Substitutions in a nanobody directed at molybdenum cofactor guanylyltransferase

The surface covered by the binder comprised a helical patch of charged and nonpolar side chains, an adjoining strand and a nearby loop. It belonged to molybdenum cofactor guanylyltransferase from Alphaproteobacteria, and the binder was a nanobody (VHH) of 124 residues. All structures and binding effects were model predictions, and experiments might show otherwise.

Target sequence: MIEPMKSSISDNVIGVILAGGQSRRFGGGDKFIRELKGEPLVDRVIERVRPQTSQMIISSNAETPHLTKFRLPIVADVIEGQAGPLAGILSGMEWTRENASDCDWIVSFPTDAPFVPLDLVAQMHEQAVADDAEIVCAASGGRTHPVCALWRVNLAGNLRQVMEEEEMRKIDLWTARHRLSVLEFSDQPYDPFFNINRPEDLEQAETILAGLSG

Starting nanobody: QVQLQESGGGLVQAGGSLRLSCATSTHLDSIDVMAWFRQAPGKEREFVAVLILSSGDIDYANSVKNRFTISRDNAKNTVYLQMNSLKPEDTAVYYCAAIRYLRGSKITTNYNNWGQGTQVTVSS

Folding the sequences together gives this model.
Amino acid sequence: MIEPMKSSISDNVIGVILAGGQSRRFGGGDKFIRELKGEPLVDRVIERVRPQTSQMIISSNAETPHLTKFRLPIVADVIEGQAGPLAGILSGMEWTRENASDCDWIVSFPTDAPFVPLDLVAQMHEQAVADDAEIVCAASGGRTHPVCALWRVNLAGNLRQVMEEEEMRKIDLWTARHRLSVLEFSDQPYDPFFNINRPEDLEQAETILAGLSG
Amino acid sequence: QVQLQESGGGLVQAGGSLRLSCATSTHLDSIDVMAWFRQAPGKEREFVAVLILSSGDIDYANSVKNRFTISRDNAKNTVYLQMNSLKPEDTAVYYCAAIRYLRGSKITTNYNNWGQGTQVTVSS
């Protein structure tokens, strides 16, 4: 084969589930354990993303049964305090550099978007190659989803430096410093990056889910 | 594709000023991020300044903070970099880049078309 099954970009990518934070909009507790048709949100996200990656890890400062049941590494923030999603991304990059040095990329996912495309990583990597990009951020419906992105692991040194020395916390400001591409996905028949942030979002999510199994 | 054209470079004495221009081929309303980068001989391209057009957020590299100002003129579809108090270490080719999130599947930095850039040379 002249172009063998290089195939599976999944062999070169670590998946990072950003599972930090508490859900105040659901009246407290971890929002990723909220159920959609009897299954926790985090379970649905992991099921869709795991086949797309070499291995997954969970970014969380807590080790609860809802997370430990997956038998995946749980990685705490490497930057002190509640430093937002960049802290989880940095922790994922550094874990990958130390534990999976043959992987050049991480892909990050929130726990509240259970309908992400089943070929998301493949599409992002194709875009990264086409644009010579270090970061590919997902978009749909006219907006970006910065925490759903593909990241080169070799950015870890710069990210740590700017988070510590410049107190960088805004994901859009940091990504704009690098070779960034934004990949837009169709929001028809539904938005694949639909977030379940409020109880009323569960009703729309059930409609989306019914359309998928139909 | 967004096409970008840098201009306004030149030779200037230390302590002097220049204003760089980045003219775009499309309305700035359709662009989400405009940024300036620079590359000195033998060095990698480095970040200088960014304007997030949708939010108005602006950020600068620490080395240029308080000396450089990014701004825009929508009528001319142009973004500027005002460079004051120039130092010899600011000598570089300056490039602009744009990112457009919101127009179909075509997301553009002008990365593969950074153009020629515009040379800034600061003499002591």

Residues were numbered sequentially along each chain, without an antibody numbering scheme. In the starting complex, the nanobody's second binding loop (CDR2) and framework covered the helical patch. Binder Asp57 and Asp59 formed salt bridges with target Lys170 and Arg177, respectively, and framework Phe37 and Phe47 lay against the same arginine. The third loop (CDR3) met the target from Arg179 along the strand to Glu184. Each variant was built on, and compared with, the best design so far, termed the baseline.

1. With D59R in place, the binder was predicted to underperform the baseline. Asp59 in CDR2 had rested against target Leu173 while pairing its negative charge with Arg177. The variant could not be placed reliably on the target, so its contacts were unknown. Exchanging a salt bridge for neighbouring positive charges was a likely cause of the decline, and the substitution was discarded.

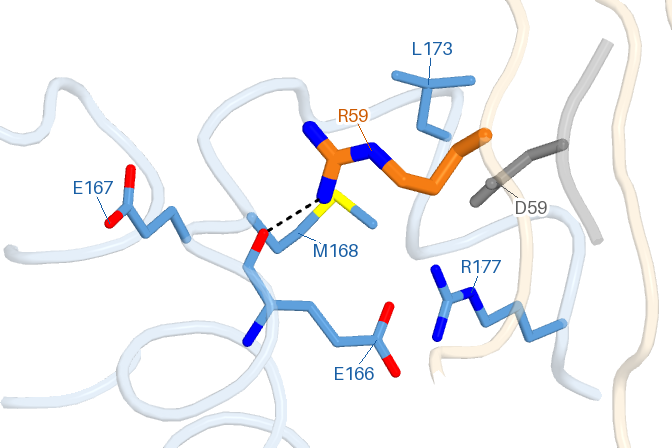
D59R, with the old side chain in gray, the new one in orange, and target residues including Glu166, Leu173 and Arg177 in blue. Here and below, any dashes link polar atoms that lie close in one sampled model; the text follows the consensus of the predictions, so the two can differ.

2. When the binder carried S30N+K106L, its predicted affinity held about steady. Position 30 in CDR1 made no persistent target contact as either serine or asparagine. In CDR3, Leu106 settled against target Val182, whereas the lysine had lacked a stable partner. Binder Ile52 also reached target Asp172, but Val50 left target Ala176 and Ile107 left target Leu183. These gains and losses may have cancelled, and neither substitution was kept.

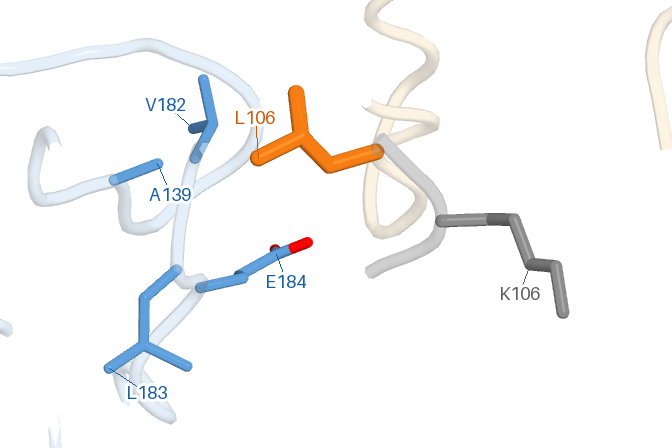
K106L near target Val182, Leu183 and Glu184, with the old binder superimposed on the new pose.

3. With D59Y+Y101F, the modelled binder appeared to bind far less tightly. Asp59 had engaged target Leu173 and Arg177, and Tyr101 in CDR3 had lain against target Thr144 and Val182. No dependable arrangement emerged for the variant. Removing the charge that paired with Arg177 plausibly contributed, but its effect could not be separated from the loss of the hydroxyl at position 101. The baseline was unchanged.

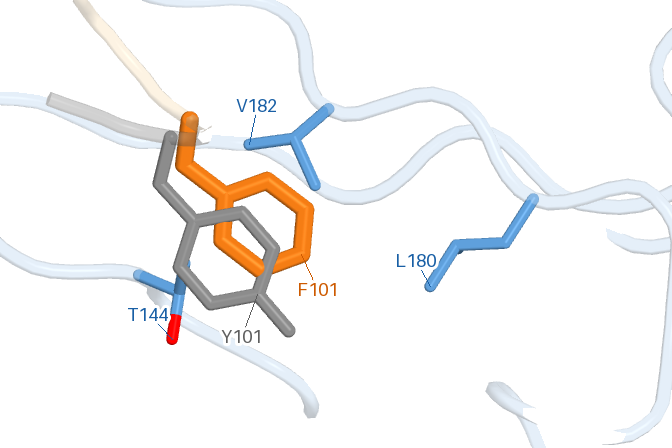
Y101F beside target Thr144, Leu180 and Val182, with the variant superimposed on the earlier design's pose.

4. In the model, R103P appeared to leave the binder no better or worse at binding. Arg103 in CDR3 had only grazed target Glu184, and proline was similarly peripheral, brushing Gly142 and Glu184. Binder Asn110 gained a main-chain hydrogen bond with target Leu180, while Phe37, Val50 and Ile99 lost their respective contacts with target Arg177, Ala176 and Leu180. The arginine apparently contributed little in this design, and the proline was not carried forward.

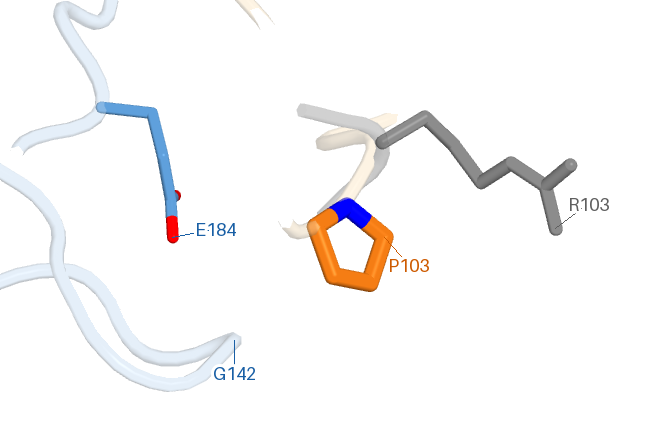
R103P with target Gly142 and Glu184.

5. With Y101L+G104I in place, the binder was predicted to roughly match the baseline. Leu101 kept the tyrosine's contact with target Val182 and exchanged Thr144 for Gly142, Arg143 and Glu184. Ile104 lost the backbone hydrogen bond that glycine had made to Glu184, but the backbones of binder Leu102, Arg103 and Ile107 bonded to that residue instead. Binder Phe37, Asn62 and Ile107 meanwhile parted from target Arg177, Glu166 and Leu183, respectively. CDR3 seemed to have found a different but equivalent fit, and the pair was not adopted.

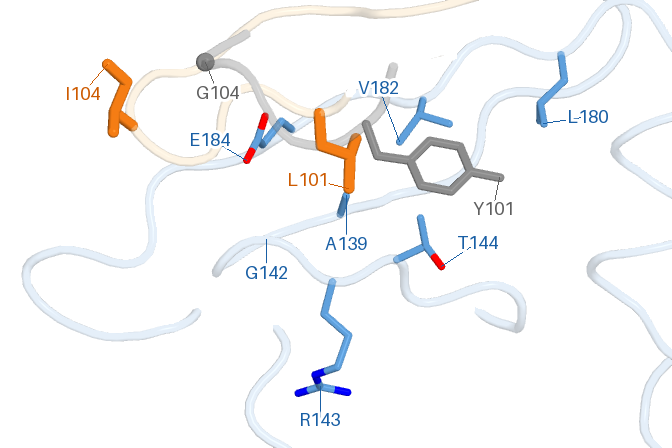
Y101L+G104I among target residues including Gly142, Arg143, Thr144, Val182 and Glu184.

6. When the binder carried G104V, its predicted affinity fell. The backbone hydrogen bond from position 104 to target Glu184 gave way to a marginal contact, and binder Asp57 came close to the like-charged target Asp172. A branched side chain probably disfavoured the backbone shape that glycine allowed. Unlike in variant 5, no replacement bonds to Glu184 appeared, which may explain the different outcomes. Gly104 was retained.

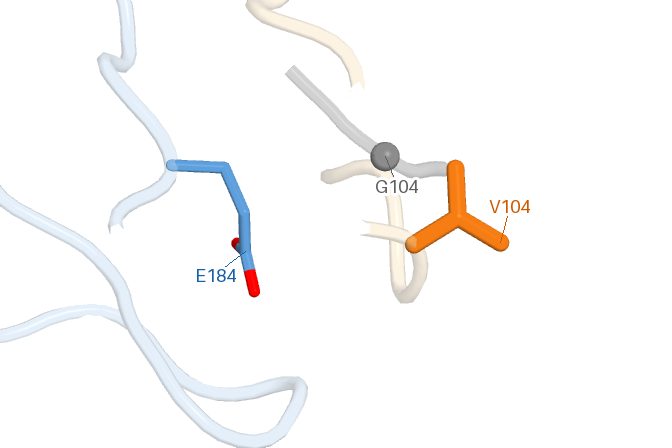
G104V with target Glu184.

7. With I52L, the modelled binder appeared to bind more tightly. Ile52 in CDR2 had contacted target Leu173, whereas leucine lay across both Asp172 and Leu173; elsewhere, binder Ile107 lost contact with target Leu183. Leucine has the same size as isoleucine but branches farther from the backbone, which may have suited the helix surface. Reaching Asp172 was unlikely to be the whole explanation, since variant 2 had done so without a net gain. I52L entered the baseline.

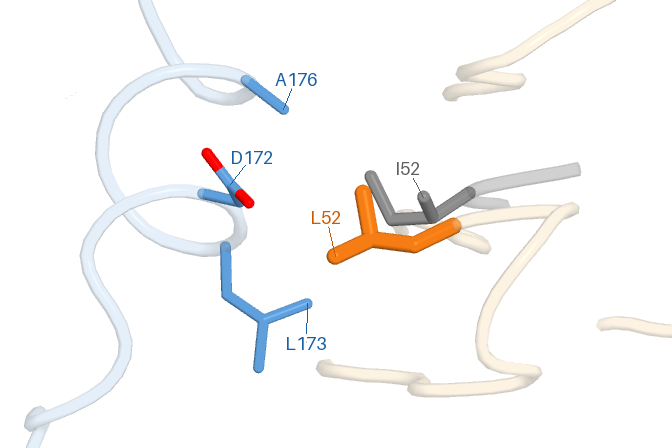
I52L beside target Asp172, Leu173 and Ala176.

8. In the model, I99V appeared to leave the binder worse at binding. Ile99 in CDR3 had rested on target Leu180, while the shorter valine contacted Val182 instead. Contacts of binder Asp57 with target Leu173 and of binder Arg103 with target Gly142 also disappeared. Variant 4 had lost the Leu180 contact at no net cost, so the decline may have reflected the smaller nonpolar side chain together with this wider loosening. Ile99 was retained.

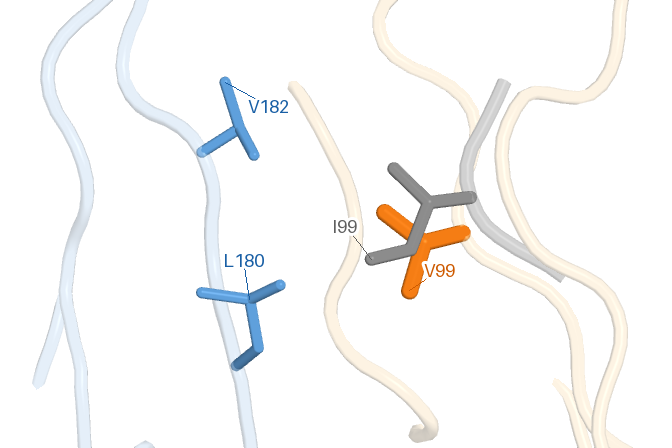
I99V with target Leu180 and Val182.

9. With D59N in place, the binder was predicted to fall short of the baseline. Asparagine preserved the contact with target Leu173 and removed an unfavourable approach of like charges at Glu166, but it offered Arg177 a hydrogen bond in place of a salt bridge. Because asparagine and aspartate are nearly alike in shape, the result suggested that the negative charge itself mattered. Asp59 stayed.

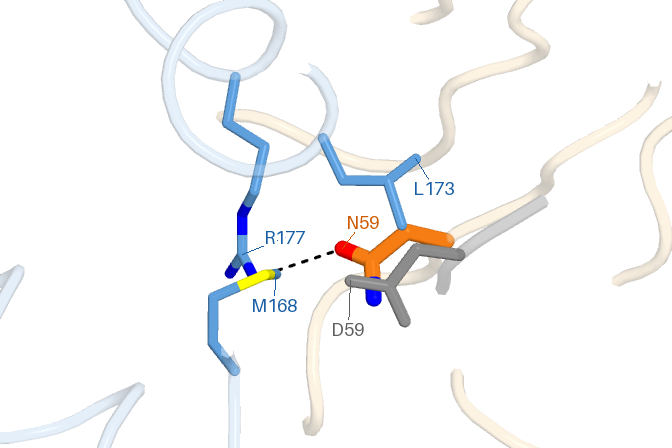
D59N near target Met168, Leu173 and Arg177.

10. When the binder carried I107V+T108S, its predicted affinity rose sharply. In CDR3, Ile107 had leaned on target Val182 and Glu184, whereas Val107 formed a backbone-to-backbone hydrogen bond with Glu184. Thr108 had lacked a lasting contact, but Ser108 lay against target Gln127 and hydrogen-bonded to both Gln127 and Asp131, on a further helix. The smaller side chains may have let the loop lie closer along the strand while presenting a hydroxyl to that helix. Neither substitution was tested alone, and both entered the baseline.

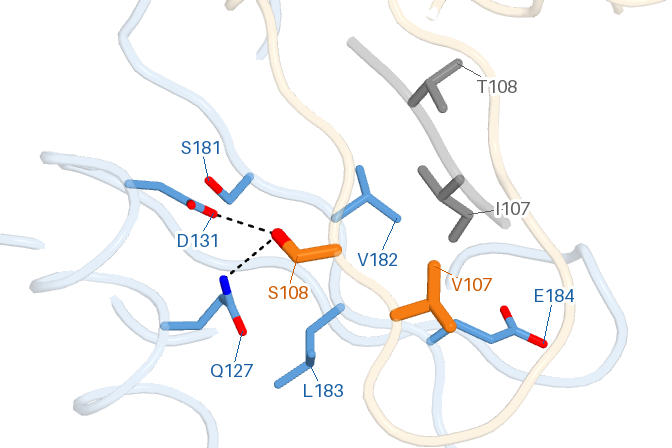
I107V+T108S near target Gln127, Asp131, Val182 and Glu184, with the old binder superimposed on the new pose.

11. With S105D, the modelled binder appeared to bind far less tightly. Ser105 in CDR3 had lightly touched target Glu184 and Ser186, and aspartate skimmed only Glu184. Farther along the loop, binder Asn110 lost its hydrogen bond and packing with target Asp131. A new negative charge near Glu184 may have displaced the loop by repulsion, although the slight local contacts did not by themselves explain so large a decline. The substitution was discarded.

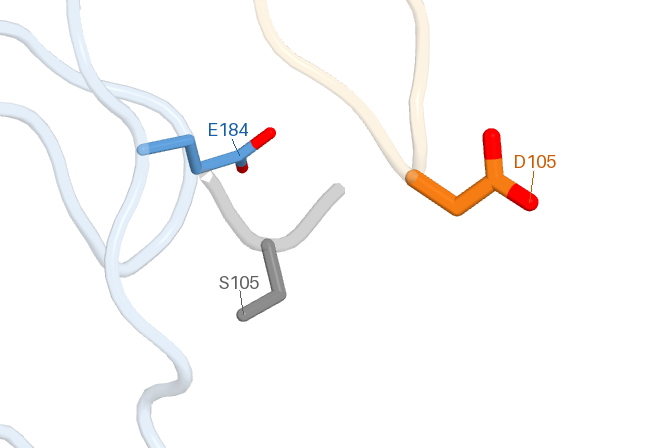
S105D beside target Glu184, with the old binder superimposed on the new pose.

12. In the model, K106L+Y111I appeared to leave the binder much worse at binding. Tyr111 in CDR3 had lain against target Ala176 and hydrogen-bonded to its backbone; isoleucine, shorter and without a hydroxyl, only grazed His178, Arg179 and Leu180. Binder positions 106 and 107 lost their main-chain bonds with target Glu184, and Ser108 separated from target Gln127. New packing of binder Asp57 with target Lys170 and of binder Leu102 with target Glu184 evidently did not compensate. K106L had been tolerated in variant 2, but before that position bonded to the strand, so neither substitution could be singled out. Both were dropped.

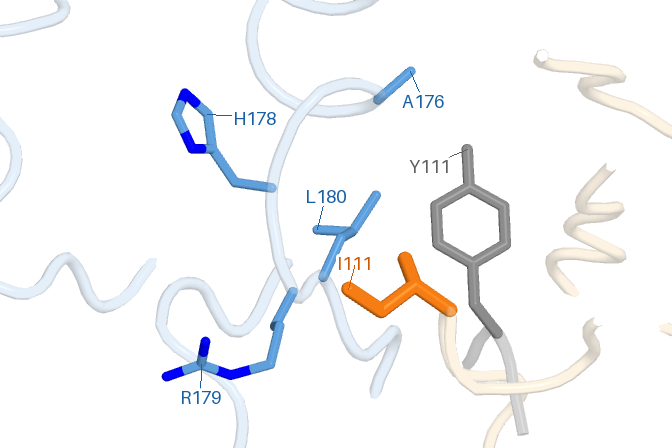
Y111I with target Ala176, His178, Arg179 and Leu180.

13. With T109Y in place, the binder was predicted to underperform the baseline by a wide margin. This CDR3 position kept its main-chain hydrogen bond with target Val182, and the tyrosine added packing against the same residue. However, binder Val107 lost its main-chain bond with target Glu184. Accommodating the large ring probably disturbed the neighbouring backbone pairing, at a cost greater than the added contact was worth. Thr109 was retained.

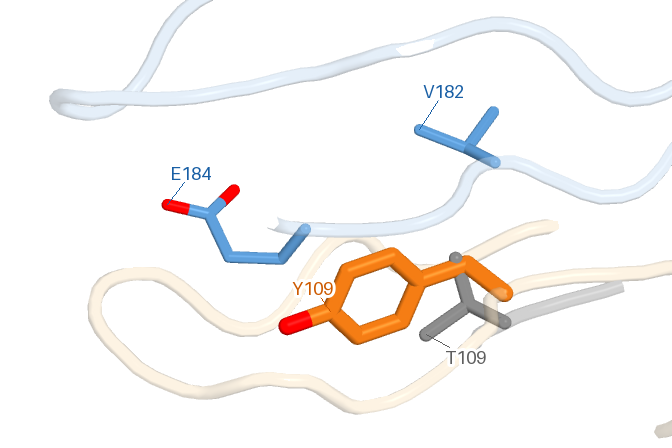
T109Y with target Val182 and Glu184.

14. When the binder carried R103P+S108A, its predicted affinity fell steeply. Pro103 maintained the arginine's contact with target Gly142. Ala108 touched target Gln127 and Leu183 but had no hydroxyl to bond with Gln127 and Asp131, and binder Val107 again lost its main-chain bond with target Glu184. These changes pointed toward S108A, although R103P had been neutral only on an earlier baseline and could have contributed here. Neither was kept.

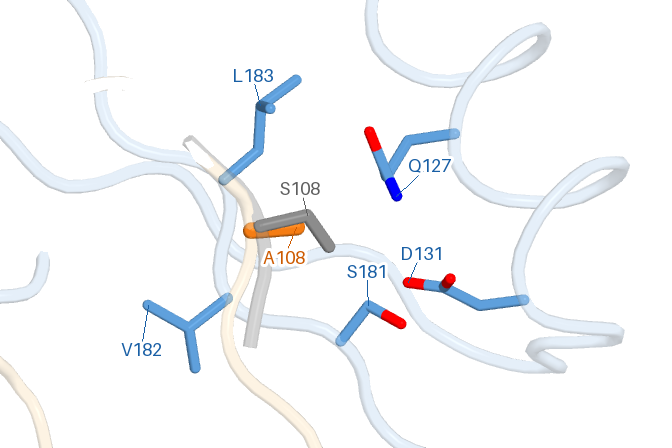
S108A among target residues including Gln127, Asp131 and Leu183.

15. With V33I, the modelled binder appeared to bind more tightly. Val33 in CDR1 had scarcely reached target Ala176, whereas isoleucine, larger by one carbon, sat against it. In CDR3, Gly104 gained a main-chain hydrogen bond with target Ser186, and Asn112 bonded to the backbone of target Asp131. The added carbon probably filled a small nonpolar gap and may have helped to seat the rest of the interface. V33I entered the baseline.

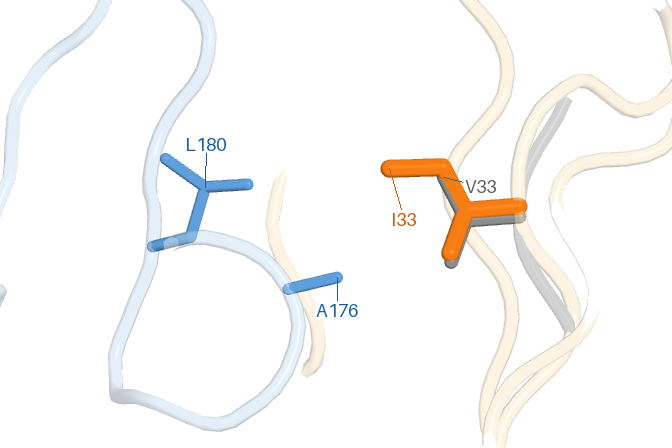
V33I with target Ala176 and Leu180.

The best design overall was variant 15, which carried V33I+I52L+I107V+T108S. It was predicted to bind far better than the starting nanobody, and its interface was modelled with confidence.

Final nanobody: QVQLQESGGGLVQAGGSLRLSCATSTHLDSIDIMAWFRQAPGKEREFVAVLLLSSGDIDYANSVKNRFTISRDNAKNTVYLQMNSLKPEDTAVYYCAAIRYLRGSKVSTNYNNWGQGTQVTVSS

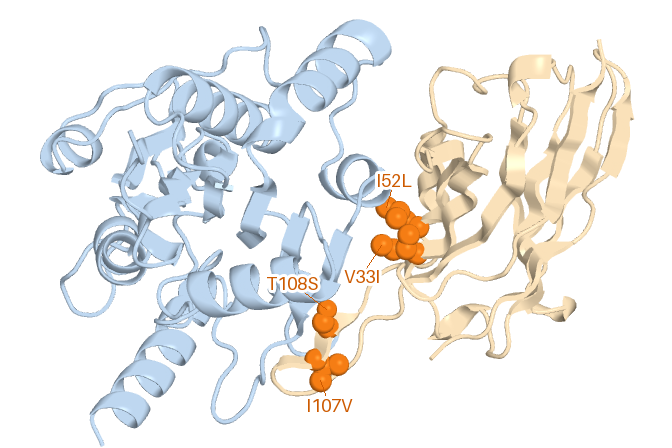
The whole final complex, with the target in pale blue, the binder in pale orange and the side chains that differ from the start as orange spheres.

At the target's helical patch, the predictions favoured complementary charge surrounded by closely fitted nonpolar side chains. Binder position 59 was best as aspartate, paired with target Arg177, and even its neutral counterpart fared worse. Leucine was preferred at position 52, against target Asp172 and Leu173, and isoleucine at position 33, against target Ala176. Binder Phe37, Phe47 and Asp57 also contacted this patch in the final design but were never varied.

Along the target strand, the predictions favoured a CDR3 whose backbone paired with Val182, Glu184 and Ser186 through binder Gly104, Lys106, Val107 and Thr109. The preferred loop combined valine at 107 with serine at 108, whose hydroxyl could reach target Gln127 and Asp131. It also kept isoleucine at 99 against target Leu180 and tyrosine at 111 against target Ala176, although the evidence for positions 107, 108 and 111 came only from paired substitutions. The changes to avoid were removing the negative charge at 59, shortening the side chain at 99, placing valine at 104, adding an acid at 105 and introducing a bulky ring at 109. Overall, the predictions favoured small adjustments of side-chain shape that preserved the salt bridge to target Arg177 and the backbone pairing along the strand.